Changing a nanobody against a thioredoxin domain protein

The target is a thioredoxin domain protein from Pseudomonadota. Its binding site spans a helix, the loop that follows it, a β-strand and part of the N-terminal tail. The binder is a nanobody of 125 residues. Every structure and binding effect described here is computed, and none has been measured.

Target sequence: MQNTQMNKADIEQLKGLTVIEFGTNWCSYCQAAQAIIAKALLNYPNVKHIKIEDGKGQRLGRLYIVKLWPTLIFLKDGIELTRLVRPNNEQAISDALHQITNETSH

Starting nanobody: QVQLVESGGGVVQPGRSLRLSCAASGSSLSLDAMGWYRQAPGKQRELVASIDIDLGLINYADSVKGRFTISRDNSKNTMYLQMNSLKPEDTAVYYCYAKYMISGLPGIPIFDSYWGQGTQVTVSS

Folding the sequences together gives this model.
């Protein structure tokens, strides 16, 4: 068993495009979103996808101010550009992915 | 080190068939998804077909539905794309794609993408 923890600094050092999904396996909104998240990412195969369990005692959800599940946070070079809370259609996710591919970083 | 090696490309006449293969090696990582993308000259790489392992979903681009079939041989870590009724617009370099869950803490899956070198498919008279 590896004793490795991902923290906010690790996320901020990521390169390229990333979507972080905060949620839980038992959350019905999270379960309903899995198919539309997977489909949206098919057109953006180079976007890294990180799934983070959130809940009581989970620091990353607090640091990113996650209030509802699922929350998708879209990053370029570790910097959050946009987020979606409880997305219910593929197009909303695709639009966010499109946005981060076109953003100019500072 | 994950390695994906495509084979089966070639030159064929319109209406004919080809079968592409993709062999995966060098990985003890958990496979999350696999599929085929293609890139024609002057165009962006586009999805052809994919298999999502956990969701059990198979997706096809609209342009290939009914003509192409993706399949997987779990025992050989090999994926196939059967391409029937080929058209000139199917001409492209076809890339094998796989998404693996890489190492991390329990409850923090990280999914990253791996690509093959590509195989040319040319459909012309």
């Amino acid at each position: 068993m590896q004793n490795t923890q991902m923290n906010k600094a690790d996320i901020e050092q990521l390169k390229g495009l990333t979507v972080i999904e905060f949620g839980t396996n038992w959350c019905s909104y999270c379960q309903a979103a899995q198919a539309i998240i997977a489909k949206a990412l098919l057109n953006y195969p180079n976007v890294k996808h990180i799934k983070i369990e959130d809940g009581k005692g989970q620091r990353l959800g607090r640091l990113y101010i996650v209030k509802l599940w699922p929350t998708l946070i879209f990053l370029k070079d570790g910097i959050e550009l946009t987020r979606l809370v409880r997305p219910n259609n593929e197009q909303a996710i695709s639009d966010a992915l499109h946005q981060i591919t076109n953003e100019t970083s500072h | 080190q994950v390695q994906l090696v495509e084979s089966g490309g070639g030159v064929v006449q319109p209406g004919r068939s080809l079968r592409l293969s993709c062999a995966a090696s060098g990985s003890s990582l958990s496979l999350d998804a696999m599929g085929w993308y293609r890139q024609a000259p002057g165009k962006q790489r586009e999805l052809v077909a994919s298999i999502d392992i956990d969701l059990g979903l198979i997706n096809y681009a609209d342009s290939v539905k009914g003509r192409f079939t993706i399949s997987r041989d779990n025992s050989k870590n090999t994926m196939y794309l059967q391409m029937n009724s080929l058209k000139p617009e199917d001409t492209a370099v076809y890339y094998c794609y796989a998404k693996y869950m890489i190492s991390g803490l329990p409850g923090i899956p990280i999914f990253d993408s791996y690509w093959g070198q590509g195989t040319q498919v040319t459909v012309s008279s």

Residues are numbered sequentially along each chain, without an antibody numbering scheme. In the starting model, the nanobody's CDR2 lies by the target's helix, near Gln34 and Leu42. CDR3 runs along the target's strand from Lys48 to Lys51, while framework and CDR3 residues gather around the target's Pro45. Each trial makes one or two substitutions in the parent, meaning the best nanobody so far, and is compared with it.

The first trial, L55A/S113R, greatly reduces predicted binding. In the parent, Leu55 of CDR2 rests against the target's Gln34, and Ser113 of CDR3 hydrogen-bonds to the backbone of the target's Pro45. The variant cannot be placed reliably, so its contacts are unknown. Alanine offers less nonpolar surface and arginine needs much more room than serine, so either could be responsible.

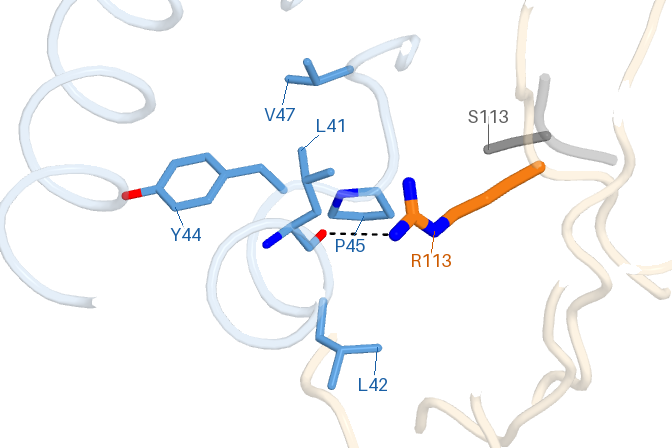
S113R near target Leu42, Tyr44, Pro45 and Val47, with the old side chain in gray, the new one in orange and target residues in blue. These views use one predicted model apiece and draw its polar contacts as dashes; a bond that most other predictions lack is treated as absent in the text.

With S113F alone, predicted affinity falls sharply. Phenylalanine has no hydroxyl to offer the backbone of the target's Pro45, and no dependable pose emerges. This position probably suits a small hydrogen-bonding side chain, which would also fit the result with arginine.

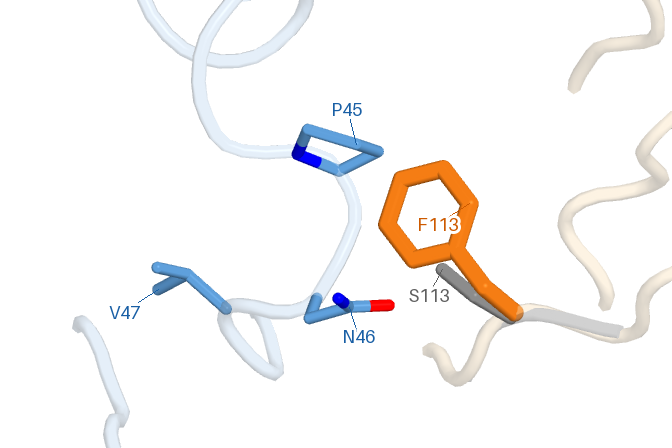
S113F, laid onto the parent's pose, beside target Pro45, Asn46 and Val47.

F111Q reduces predicted binding. The parent's Phe111, in CDR3, pairs its backbone with the target's His49 and lays its ring against His49 and Lys51. Glutamine could make the same backbone bond, so the missing ring is the likelier cause, although the variant's pose is too uncertain to confirm this.

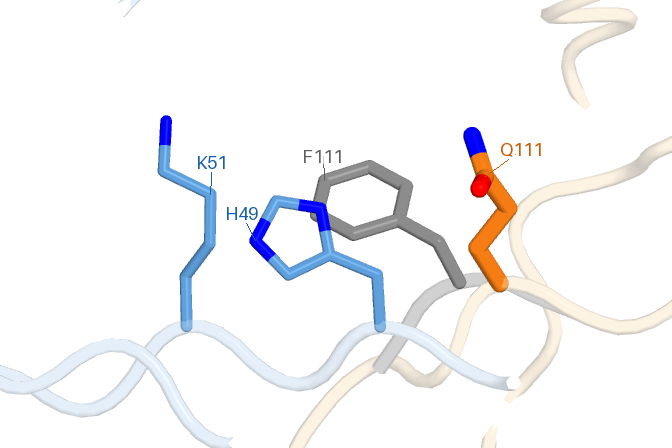
F111Q with target His49 and Lys51.

Next comes L105A/G107S, and predicted affinity falls. In the parent's CDR3, Leu105 touches Thr4 and Gln5 of the target's tail, while Gly107 only grazes the target's Glu53. The variant has no well-defined pose. A shorter side chain at 105 may miss the tail, or serine may restrict a backbone that glycine leaves flexible.

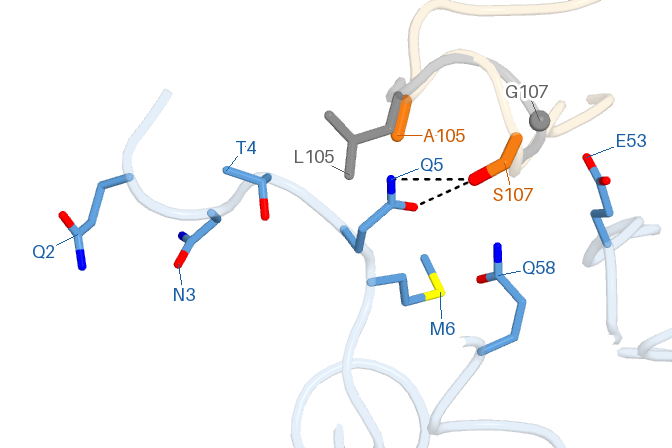
L105A/G107S near target Thr4, Gln5, Met6 and Glu53.

For Y97D/I108L, predicted binding is strongly reduced. The nanobody's Tyr97 sits against the target's Pro45, whereas Ile108 only brushes the target's strand from Ile50 to Ile52. Aromatic rings are good partners for proline, and a short, charged aspartate is a poor replacement. That makes Y97D the more suspect change, but the two are not tested apart and the new pose is unresolved.

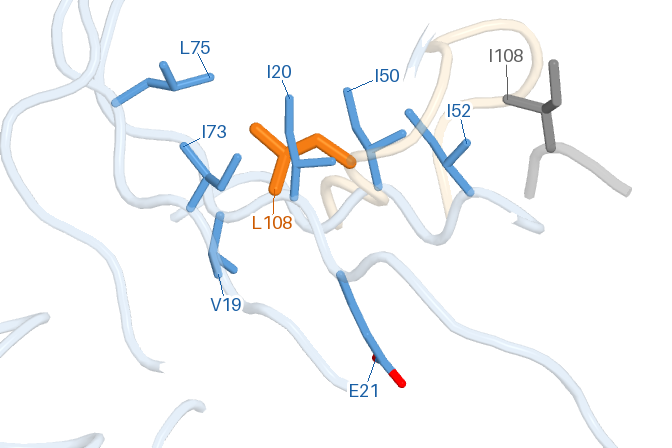
I108L, laid onto the parent's pose, near target Ile50 and Ile52.

S30K/L57I improves predicted binding. Position 30, in CDR1, makes no lasting contact as serine or lysine. In CDR2, Leu57 hardly reaches the target's Ala35, but Ile57 meets Ala35, Lys39 and Leu42, suggesting that its branched shape fits the helix better. Neighbors shift too: the nanobody's Ser50 gains a hydrogen bond to the backbone of the target's Leu42 as Tyr37 loses one. The contacts point to position 57 without isolating it, and both substitutions enter the parent.

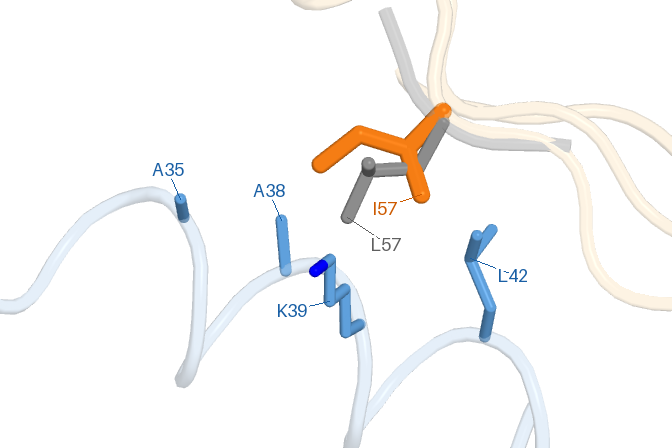
L57I beside target Ala35, Ala38, Lys39 and Leu42, with the earlier nanobody laid onto the new pose.

Predicted affinity falls with F111Y. Tyrosine keeps the backbone bond and the side-chain contact with the target's His49, but loses the contact with Lys51. The added hydroxyl may keep the ring from settling against the nonpolar stem of that lysine. Contacts around the target's Leu42 also rearrange, so the cause may not be purely local.

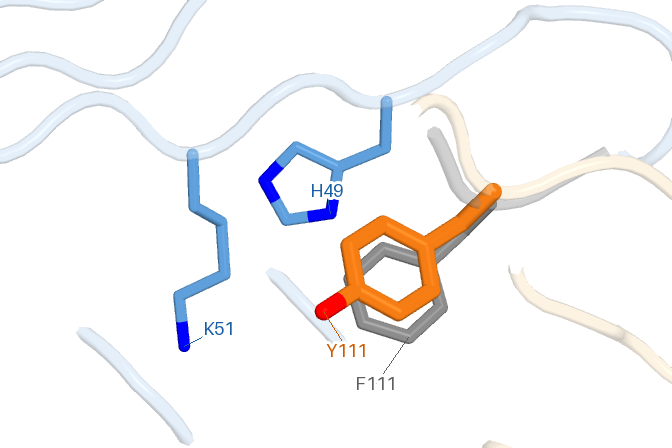
F111Y with target His49 and Lys51.

L55Q brings a large drop in predicted affinity. In the current parent, Leu55 lies against the target's Ala35, whose methyl group offers nothing for a polar amide to bond with. No reliable pose is found for the variant. Together with the earlier alanine variant, this suggests that position 55 needs a sizable nonpolar side chain.

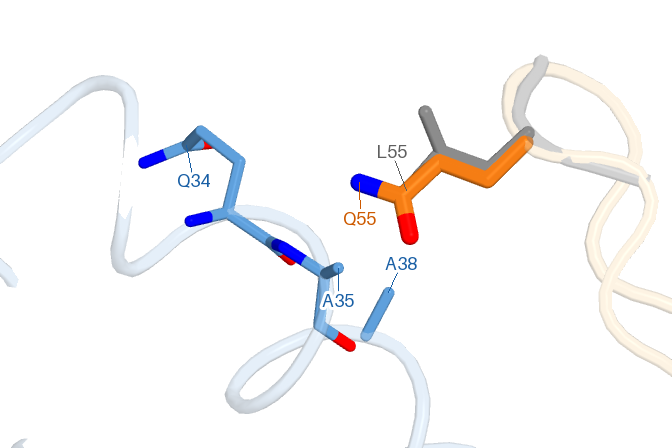
L55Q, laid onto the parent's pose, near target Gln34, Ala35 and Ala38.

With Y97T/P106G, predicted binding is greatly reduced. The parent's Tyr97 now both covers the target's Pro45 and hydrogen-bonds to the backbone of Leu42, and threonine is probably too short to do the same. The nanobody's Pro106 makes only glancing contact with the target's Thr4, but glycine could loosen CDR3. The variant's placement is uncertain, and either change may contribute.

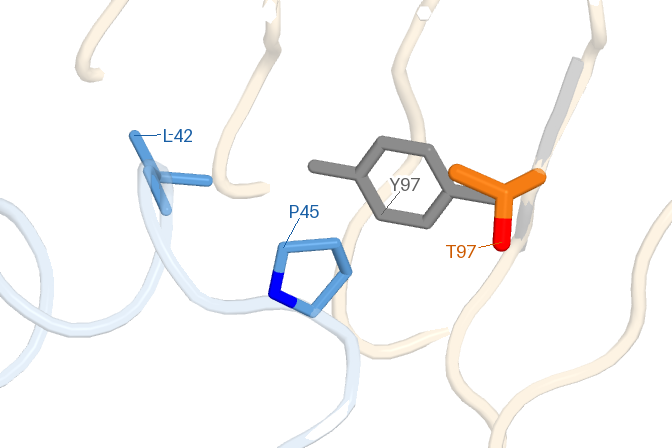
Y97T, laid onto the parent's pose, with target Leu42 and Pro45.

D52N/I57W leaves predicted binding essentially unchanged. In CDR2, Asp52 touches the target's Leu42, whereas Asn52 only skims Ala38. Trp57 meets the target's Ala38 and Lys39, giving up isoleucine's contacts with Ala35 and Leu42. The helix seems to have room for a larger ring, but the pair offers no net gain and is not kept.

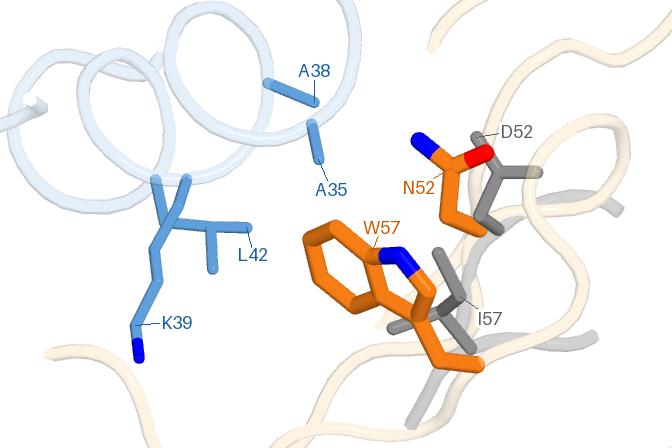
D52N/I57W near target Ala35, Ala38, Lys39 and Leu42, with the parent laid onto the new pose.

Under N59E/S113R, predicted affinity falls steeply. The parent's Asn59, in CDR2, touches the target's Leu42 and hydrogen-bonds to Asn43 and the backbone of Lys39. Glutamate cannot donate hydrogen bonds as an amide does, and arginine again displaces the small serine beside the target's Pro45. With no trustworthy pose and two changes, the effect of N59E itself remains open.

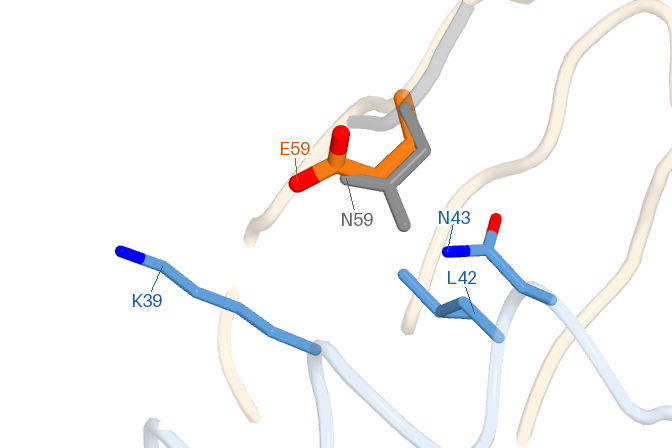
N59E, laid onto the parent's pose, with target Lys39, Leu42 and Asn43.

A33G/I110V reduces predicted binding by a wide margin. Ala33, in CDR1, is only just in reach of the target's Leu42, while Ile110, in CDR3, nestles against the target's Lys48 and Ile50. Each substitution removes just one carbon, yet the complex can no longer be modelled with confidence. Looser packing on the strand or a more flexible CDR1 is plausible, but the contacts do not explain so large a loss.

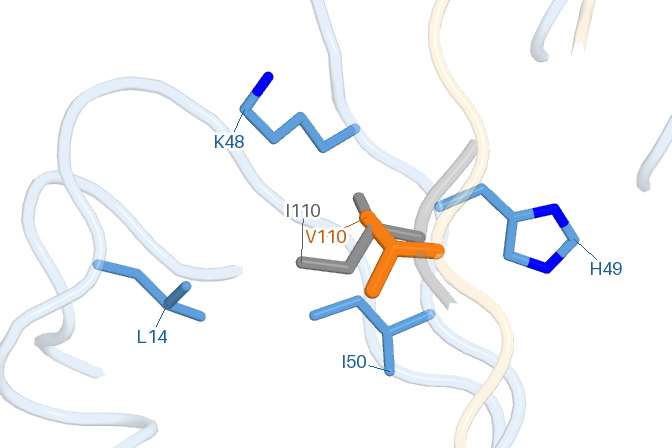
I110V near target Leu14, Lys48, His49 and Ile50.

L105W/P109E greatly improves predicted binding. In this parent, Leu105 touches the target's Met6 and Leu14, whereas the broader Trp105 spreads along Asn3, Gln5 and Met6. Pro109 now barely meets the strand, but Glu109 forms a backbone hydrogen bond with the target's Lys51, and the nanobody's Gly107 gains another with Glu53. Removing proline frees a backbone NH and may let CDR3 pair more fully with the strand. The two effects are not separated, and both substitutions are carried forward.

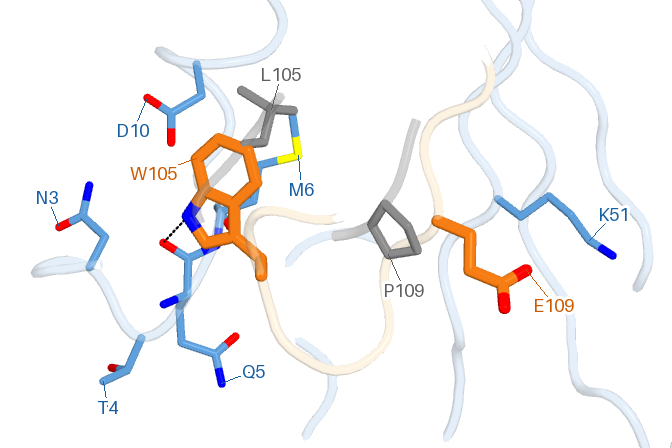
L105W/P109E near target Asn3, Gln5, Met6 and Lys51, with the earlier nanobody laid onto the new pose.

After I108T/E109G, predicted affinity stays about level. Thr108 keeps isoleucine's contact with the target's Met6 but loses Ile52. Gly109 preserves the backbone bond to the target's Lys51 with no side chain at all, suggesting that position 109 works through its backbone more than through charge. The parent is retained.

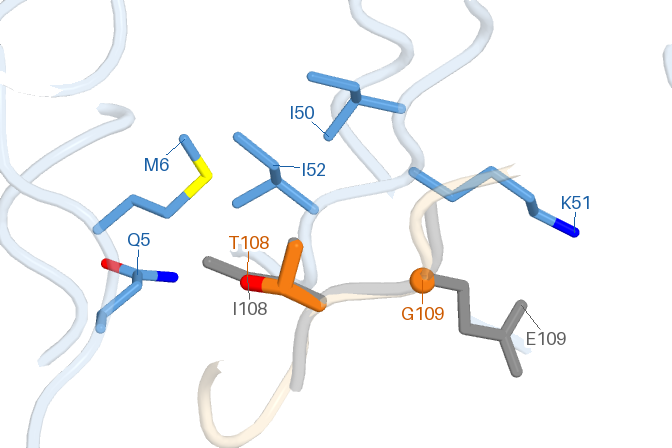
I108T/E109G with target Met6, Ile50, Lys51 and Ile52.

With D52I, predicted affinity rises. The nanobody's Asp52 touches only the target's Leu42, while Ile52 reaches Ala38, Lys39 and Leu42. Alanine, leucine and the stem of lysine form a largely nonpolar patch, which isoleucine can probably cover without the cost of burying a charge. The nanobody's Ile57 and Asn59 lose contact with that leucine, while Tyr37 regains its bond to the leucine's backbone. This single substitution joins the parent.

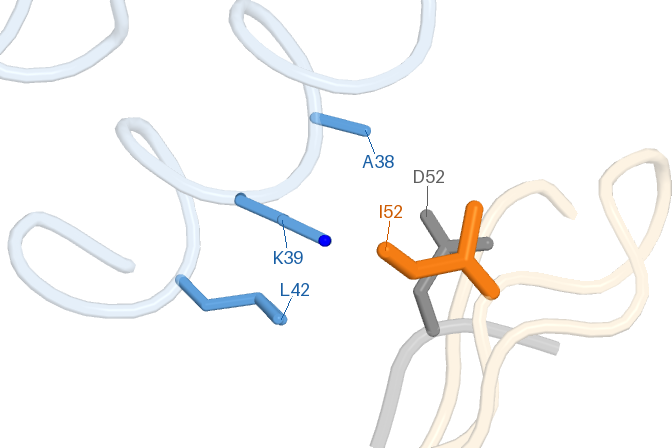
D52I against target Ala38, Lys39 and Leu42.

Predicted binding is about unchanged by W105I. The parent's tryptophan spans the target's Thr4, Gln5 and Met6, and isoleucine touches only Gln5. The broad contact with the tail therefore looks dispensable, which hints that removing Pro109 mattered in the earlier pair. Trp105 stays.

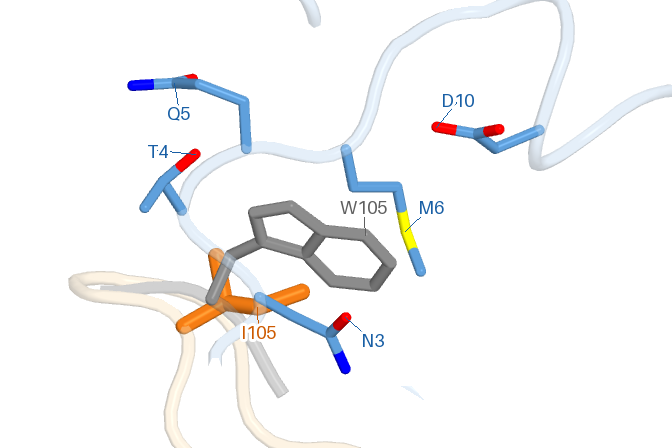
W105I beside target Thr4, Gln5 and Met6.

F111N lowers predicted affinity. Asparagine holds the backbone bond to the target's His49 but loses phenylalanine's contact with Lys51. As with tyrosine, the backbone bond alone appears insufficient to match the parent.

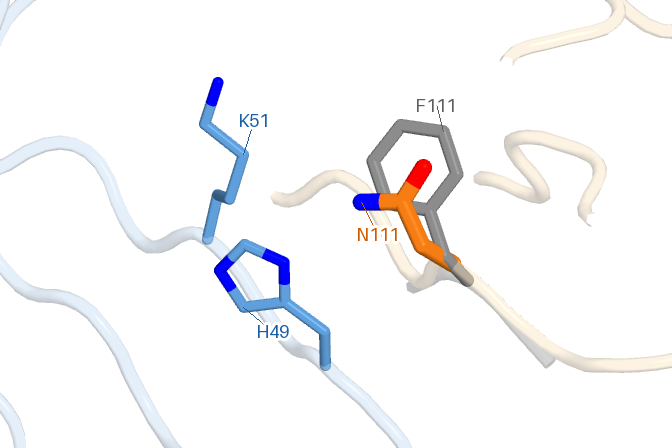
F111N with target His49 and Lys51.

S50L/F111S leaves predicted binding much as it was. In CDR2, Leu50 touches the target's Leu42, as serine does. Ser111 loses the target's Lys51 but keeps the backbone pairing with His49, touches that residue and adds a side-chain hydrogen bond to its backbone. The nanobody's Asp112 loses its salt bridge to the target's Lys48. The new hydrogen bond or the more nonpolar Leu50 may offset these losses, so Phe111 is replaceable in at least this combination. Neither change is kept.

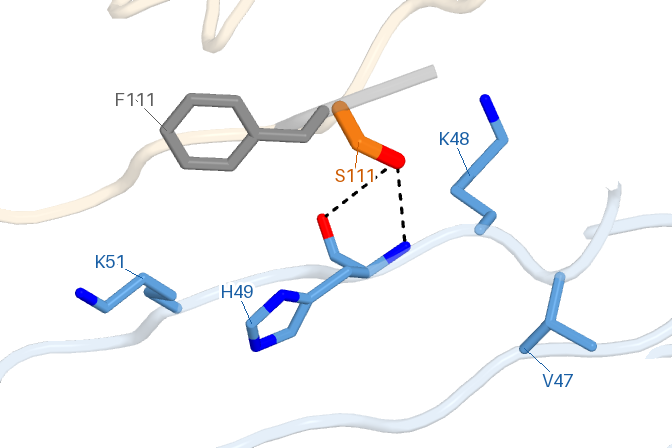
F111S near target Val47, Lys48, His49 and Lys51.

The best design overall carries S30K/D52I/L57I/L105W/P109E. Its interface is modelled with confidence, and its predicted binding is greatly improved over the start.

Final nanobody: QVQLVESGGGVVQPGRSLRLSCAASGSSLKLDAMGWYRQAPGKQRELVASIIIDLGIINYADSVKGRFTISRDNSKNTMYLQMNSLKPEDTAVYYCYAKYMISGWPGIEIFDSYWGQGTQVTVSS

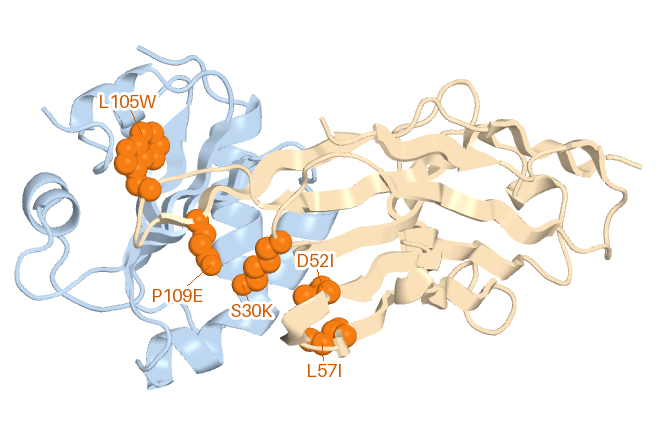
The final complex, with the target in pale blue, the nanobody in pale orange and the side chains that differ from the start as orange spheres.

On this target's helix, the predictions favor nonpolar side chains at nanobody positions 52, 55 and 57, covering the target's Ala35, Ala38, Lys39 and Leu42. Ile52 and Leu55 have the clearest support, since each is tested alone. Around the target's Pro45, they favor keeping the nanobody's aromatic Tyr97 and small, hydrogen-bonding Ser113, alongside framework Tyr37 and Trp115, which are never varied.

Along the strand, the predictions favor a CDR3 whose backbone at 107, 109 and 111 pairs with the target's Glu53, Lys51 and His49. Glutamate or glycine serves at 109, Ile110 supplies nonpolar packing, and phenylalanine outperforms every single substitution tried at 111. Position 105 accepts tryptophan or isoleucine against the target's tail. The changes to avoid are a polar residue at 55, bulk at 113 and, on the weaker evidence of paired substitutions, proline at 109 or smaller side chains at 97 and 110.